Client: My target is the small subunit of exodeoxyribonuclease 7 from Cutibacterium acnes. The site is a helical surface with both nonpolar and charged side chains.

The target sequence is: MTDTTPNSAPEEPEITYEAARDELVEIVTRLESGGISLAETMTLWERGEKLADICQSWLNGARARIEAARSDAETAQP

The starting minibinder, 84 residues long, is: SGLDRRLQRRYTNIAFGIVVIGAIILLDLVRLSDSRADKQAYLREAREALRRMKRIARASGDRRLRAAVRRWRRVYLREVRANR

Here is the predicted structure of the unmutated complex.
């Protein structure tokens, strides 16, 4: 039987949840510290929004799996 | 400079919220796991999430975020005790 995982070779590279999370925290820290140019500020805000979307997608998927596991356990035990 | 403090505050709250949701998921995984080694790995990751919350709260100067960090620290420690 061959591996049929649909995303075994993703078409576009993805950063890990951990990497996106760490970079988002760093960006927020830089924005809150101040002392950066308007151009850099705008770049960091755009990057932060993309990272937040990536993180949210990973977290939503993880939460859905946890909720499914809980629902299955409750259904298996009347 | 401080061109748009509303957007800076928004991103601070978004980042903090993301880290909190991650911590909630990790603590749920502790409770669902049957493996002591997995429970400890999830607790270590939850501890790192708490460190990230502290960093964001400190950088922001927002006392509501600092209070949330104190609350999450208590939640985390309760889980550590329950899984010793």
């Amino acid at each position: 039987m061959t591996d049929t995982t649909p995303n075994s070779a993703p078409e576009e590279p993805e950063i890990t949840y951990e990497a996106a999370r760490d970079e988002l925290v760093e960006i927020v820290t830089r924005l809150e510290s101040g002392g950066i140019s308007l151009a850099e500020t705008m770049t960091l805000w755009e990057r932060g929004e993309k990272l937040a979307d990536i993180c949210q997608s990973w977290l939503n998927g993880a939460r859905a799996r946890i909720e499914a596991a809980r629902s299955d356990a409750e259904t298996a035990q009347p | 400079s401080g061109l748009d403090r509303r957007l800076q505050r928004r991103y601070t709250n978004i980042a903090f919220g993301i880290v909190v949701i991650g911590a909630i998921i990790l603590l749920d995984l502790v409770r669902l796991s049957d493996s002591r080694a997995d429970k400890q790995a999830y607790l270590r990751e939850a501890r790192e999430a708490l460190r990230r919350m502290k960093r964001i709260a400190r950088a922001s100067g927002d006392r509501r975020l600092r209070a949330a960090v104190r609350r999450w620290r208590r939640v985390y420690l309760r889980e550590v005790r329950a899984n010793r």

Consultant: Every structure and outcome here is computed rather than measured, reflecting how a structure prediction model judges the interface. Each candidate is compared with the template, meaning the best design so far.

Client: What about leucine in place of Ile25, in the binder's first helix?

Consultant: The starting design has no reliable docking position, so Ile25's contacts are unknown. The mutation is predicted to improve binding, and this candidate becomes the template. Leu25 lies against target Leu59, Ala62, Arg63 and Ile66. Branching farther from the backbone may suit both the helix and this largely nonpolar patch.

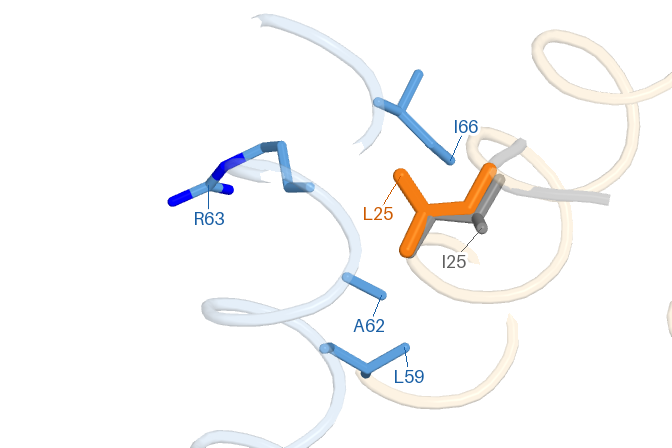
Leucine (orange) in place of binder Ile25 (gray), with target Leu59, Ala62, Arg63 and Ile66 in blue. Each close-up shows one of several predicted models, with close polar atoms joined by dashes; the discussion ignores those that don't recur across predictions.

Client: And tyrosine in place of Ser60, in the binder's second helix?

Consultant: Ser60 only grazes target Glu32. Tyrosine is computed to be strongly unfavorable, so serine stays. The binder can no longer be placed with confidence, perhaps because the ring needs more room than this spot offers.

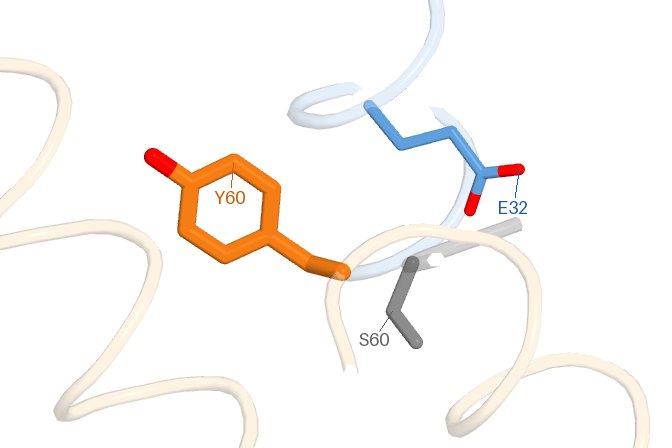
Tyrosine in place of binder Ser60, with target Glu32.

Client: What does arginine in place of binder Tyr11 do?

Consultant: Tyr11, in the first helix, rests against target Leu31 and Trp45 and hydrogen-bonds to the latter. Arginine is predicted to destabilize the complex greatly and is not kept. No dependable arrangement emerges; a charge may be poorly tolerated among these nonpolar neighbors.

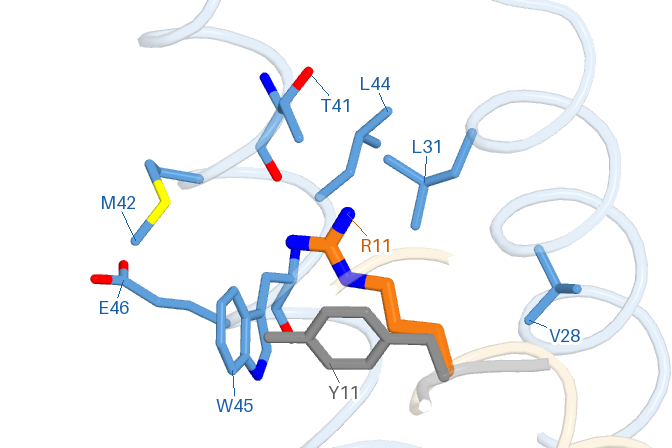
Arginine in place of binder Tyr11, overlaid on the template's pose, with target residues including Val28, Leu31 and Trp45.

Client: How about valine in place of binder Arg55?

Consultant: This second-helix arginine brushes target Val25, Glu26 and Thr29. The mutation is predicted to impair binding severely, and the template stands. The docking becomes uncertain. Valine may cost an attraction to Glu26, and it is also less suited to a helix.

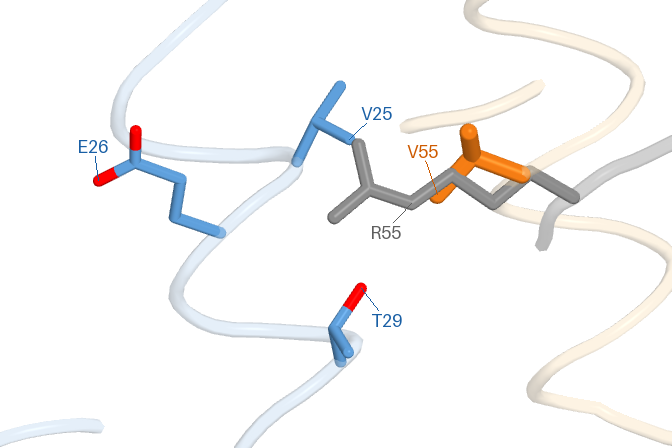
Valine in place of binder Arg55, with target Val25, Glu26 and Thr29.

Client: And glutamate in place of binder Ala49?

Consultant: Ala49, in the second helix, makes no consistent contact with the target. Glutamate is predicted to stabilize the complex greatly and joins Leu25 in the template. It lies against target Arg21 and forms a salt bridge with it, so the likely gain is a complementary charge on a side chain long enough to reach.

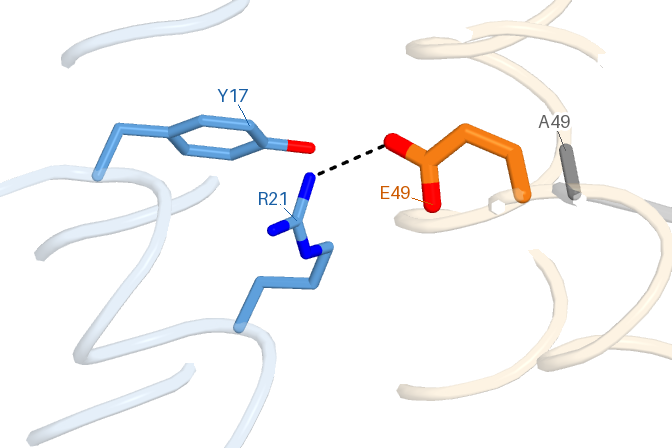
Glutamate in place of binder Ala49, with target Tyr17 and Arg21.

Client: What about glutamate in place of binder Asp28?

Consultant: From the first helix, Asp28 touches target Ile66 and forms a salt bridge with target Arg70. The mutation is computed to be highly unfavorable, so aspartate remains. There is no trustworthy pose to inspect. Since the charge is unchanged, side-chain length may be what matters.

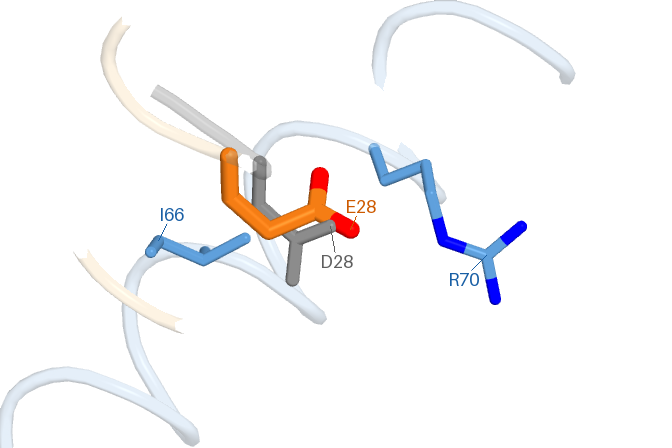
Glutamate in place of binder Asp28, with target Ile66 and Arg70.

Client: How does leucine in place of binder Tyr11 fare?

Consultant: In this template, Tyr11 rests only on target Trp45. Leucine is predicted to improve binding greatly and is carried forward. It nestles among target Val28, Trp45, Gly48 and Glu49, suggesting that a compact nonpolar group fits better than the ring. That comes despite lost packing between binder Asp28 and target Ile66, and between binder Glu49 and target Arg21.

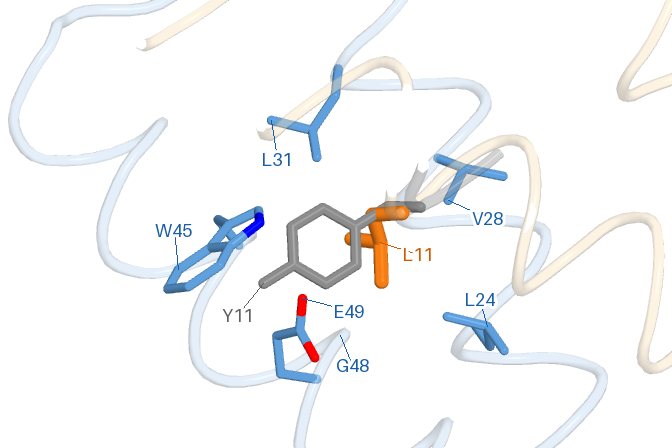
Leucine in place of binder Tyr11, with target residues including Val28, Trp45, Gly48 and Glu49.

Client: And glutamate in place of binder Arg52?

Consultant: Arg52, in the second helix, lies against target Arg21 despite their like charges, and forms a salt bridge with target Asp22. The reversal is computed to be unfavorable and is set aside. Glu52 touches target Arg21 and Val25, but brings its negative charge near Asp22. Trading that bridge for repulsion probably outweighs any relief near Arg21.

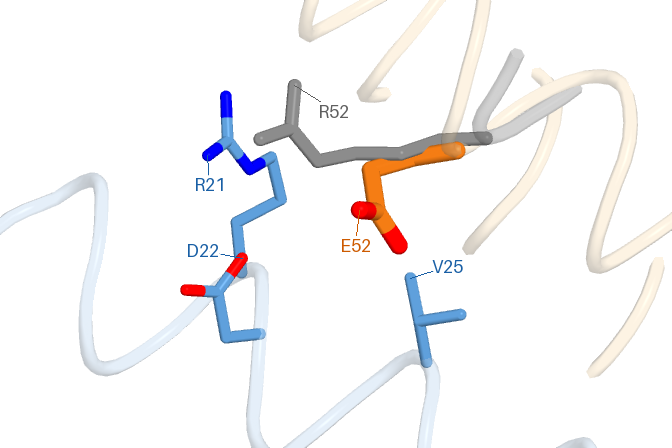
Glutamate in place of binder Arg52, with target Arg21, Asp22 and Val25.

Client: What happens with threonine in place of binder Leu11?

Consultant: Leu11 contacts target Val28, Trp45, Gly48 and Glu49. Threonine is predicted to destabilize the complex substantially, so leucine stays. Thr11 reaches only target Leu31, and seems too short and polar to fill the same space.

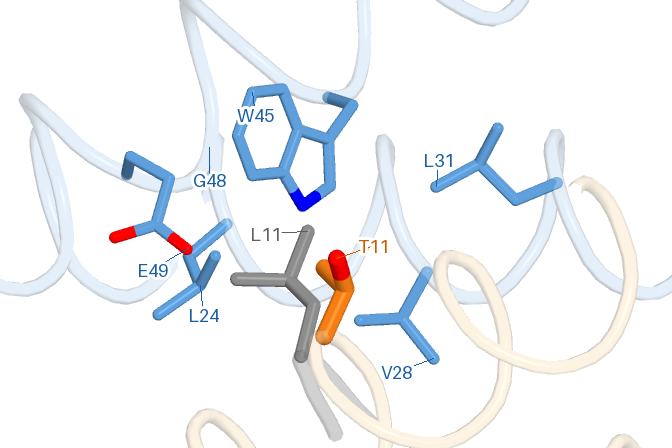
Threonine in place of binder Leu11, with target residues including Val28, Leu31 and Trp45.

Client: And lysine in place of binder Leu11?

Consultant: Leucine occupies that same hollow by target Val28 and Trp45. This candidate is computed to be very unfavorable and is dropped. Its placement is unresolved. Although target Glu49 is nearby, partly burying a charge may cost more than any pairing returns.

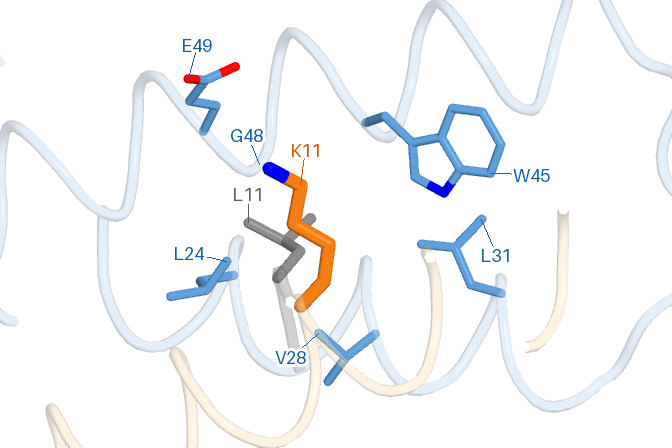
Lysine in place of binder Leu11, with target residues including Val28, Trp45 and Glu49.

Client: What about alanine in place of binder Leu7?

Consultant: Leu7, early in the first helix, touches target Trp45 and makes a backbone hydrogen bond to it. Predicted binding is about the same, and the template is retained. Alanine preserves both interactions, suggesting that leucine's bulk is dispensable. Elsewhere, contacts are lost at target Glu32 and gained at target Ile66 and Ala69.

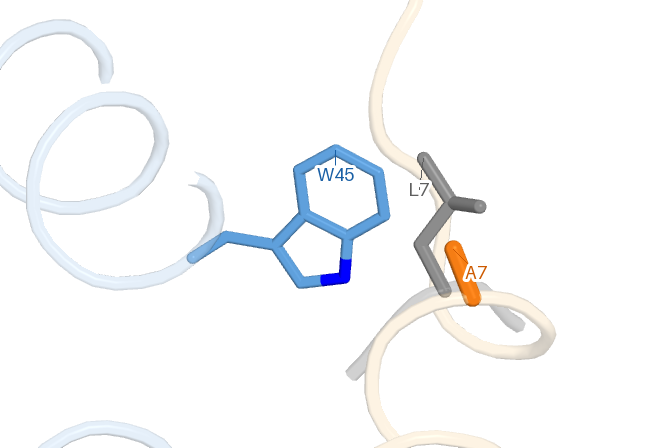
Alanine in place of binder Leu7, with target Trp45.

Client: How about asparagine in place of binder Asp28?

Consultant: Here Asp28's contact is the salt bridge to target Arg70. Asparagine is predicted to impair binding sharply and is not adopted. It touches target Ile66, but a neutral amide cannot form the bridge. Together with the glutamate result, this suggests that both charge and length count.

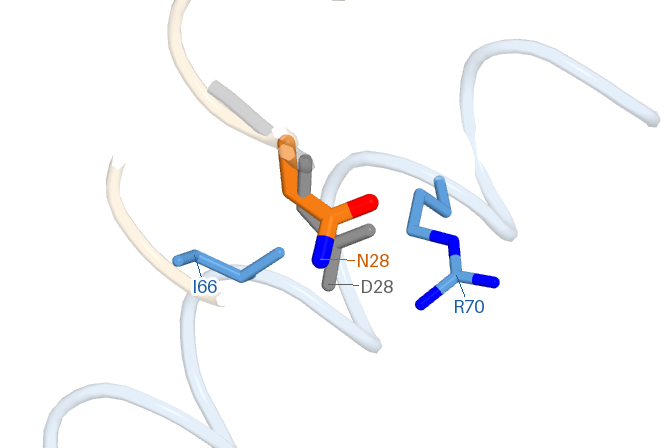
Asparagine in place of binder Asp28, with target Ile66 and Arg70.

Client: What does histidine in place of binder Leu11 do?

Consultant: Leu11 sits against target Val28, Trp45, Gly48 and Glu49. The mutation is predicted to destabilize the complex severely, leaving the template as it is. No clear binding mode appears; a rigid, polar ring is plausibly a poor match for this hollow.

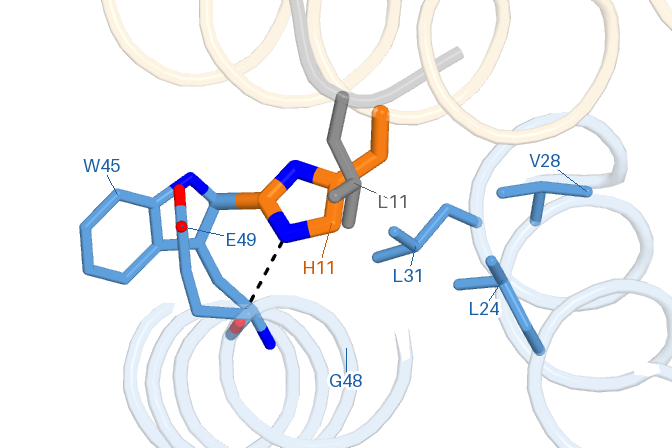
Histidine in place of binder Leu11, with target residues including Val28, Trp45 and Gly48.

Client: And tyrosine in place of binder Gln8?

Consultant: Gln8, in the first helix, touches target Leu31 and Glu32, hydrogen-bonding to Glu32 and the backbone of Leu31. Tyrosine is computed to be roughly neutral, so glutamine stays. Tyr8 keeps the packing and backbone bond and adds target Thr41, but lacks the bond to Glu32. These changes may cancel.

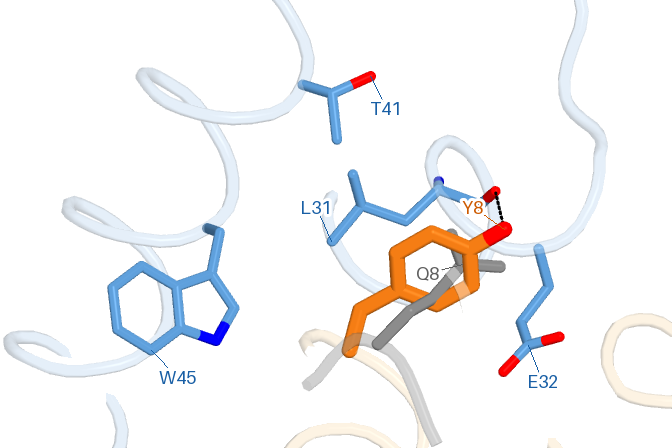
Tyrosine in place of binder Gln8, with target Leu31, Glu32, Thr41 and Trp45.

Client: What about alanine in place of binder Glu49?

Consultant: That glutamate forms the salt bridge with target Arg21. Returning to alanine is predicted to impair binding greatly, so glutamate remains. Ala49 has no lasting target contact, and other interactions go too, including the bridge from binder Arg55 to target Glu26. The Arg21 pairing may help position the wider interface.

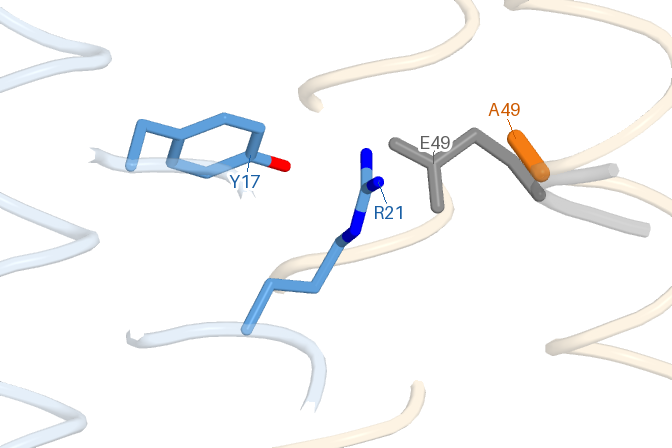
Alanine in place of binder Glu49, with target Tyr17 and Arg21.

Client: How does valine in place of binder Ile21 fare?

Consultant: Ile21, in the first helix, leans on target Leu59. The mutation leaves predicted binding essentially unchanged and is not carried forward. Valine still reaches Leu59, which may be enough. The bridge from binder Asp28 to target Arg70 disappears, however, so that bridge alone may not explain the sensitivity of position 28.

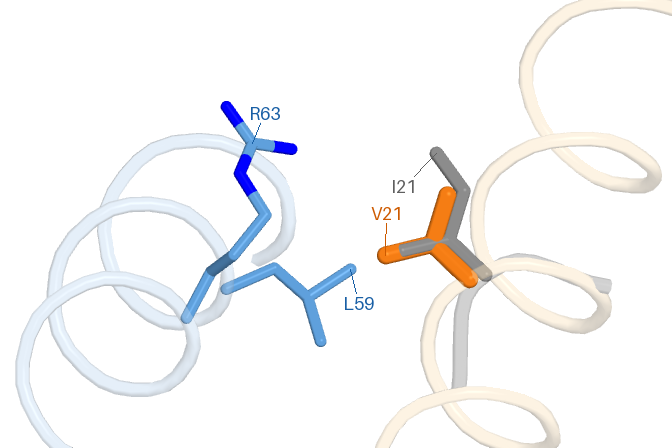
Valine in place of binder Ile21, with target Leu59 and Arg63.

Client: And isoleucine in place of binder Leu7?

Consultant: Leu7 meets target Trp45 through packing and a backbone hydrogen bond. The complex is computed to be about as stable with isoleucine, so the template holds. Ile7 keeps the packing without the bond, while binder Gln8 and Ala59 lose contact with target Glu32. These interactions appear to have some slack.

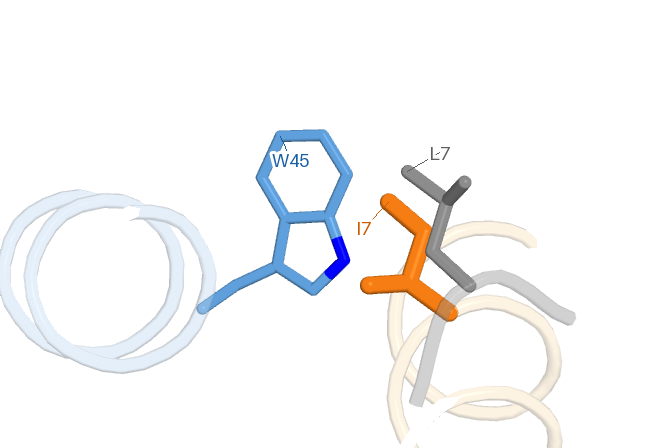
Isoleucine in place of binder Leu7, with target Trp45.

Client: What happens with isoleucine in place of binder Glu49?

Consultant: The glutamate pairs with target Arg21. Isoleucine is computed to be strongly unfavorable and is not kept. The binder has no convincing placement. As with alanine, the likely problem is that a nonpolar side chain cannot complement the arginine's charge.

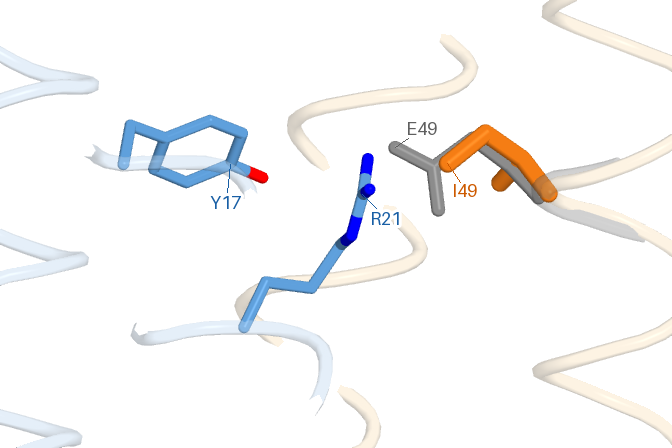
Isoleucine in place of binder Glu49, overlaid on the template's pose, with target Tyr17 and Arg21.

Client: Which candidate ranks best overall?

Consultant: The one with leucine in place of Tyr11, leucine in place of Ile25 and glutamate in place of Ala49. Together, these binder mutations are predicted to improve binding greatly over the start, with a confidently modelled interface.

Its sequence is: SGLDRRLQRRLTNIAFGIVVIGAILLLDLVRLSDSRADKQAYLREAREELRRMKRIARASGDRRLRAAVRRWRRVYLREVRANR

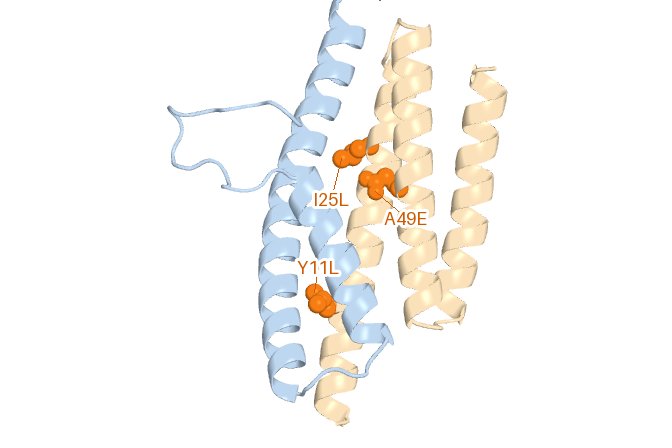
The whole final complex, with the target pale blue, the binder pale orange and side chains that differ from the start as orange spheres.

Client: So what does this target want from a binder?

Consultant: The predictions favor a first helix with well-fitted nonpolar side chains: leucine at 11 against target Val28 and Trp45, and leucine at 25 against target Ala62, Arg63 and Ile66. Between them, binder Ile18 and Ile21 cover target Leu59, though position 18 is untested.

They also favor complementary charges, with binder Glu49, Arg52 and Arg55 on the second helix facing target Arg21, Asp22 and Glu26, respectively, and the short binder Asp28 near target Arg70.

Binder positions 7, 8 and 21 tolerate the mutations tried without predicted gain. The predictions argue against charged, polar or aromatic residues at 11, a longer or neutral side chain at 28, nonpolar residues at 49, charge reversal at 52, valine at 55 and a bulky ring at 60.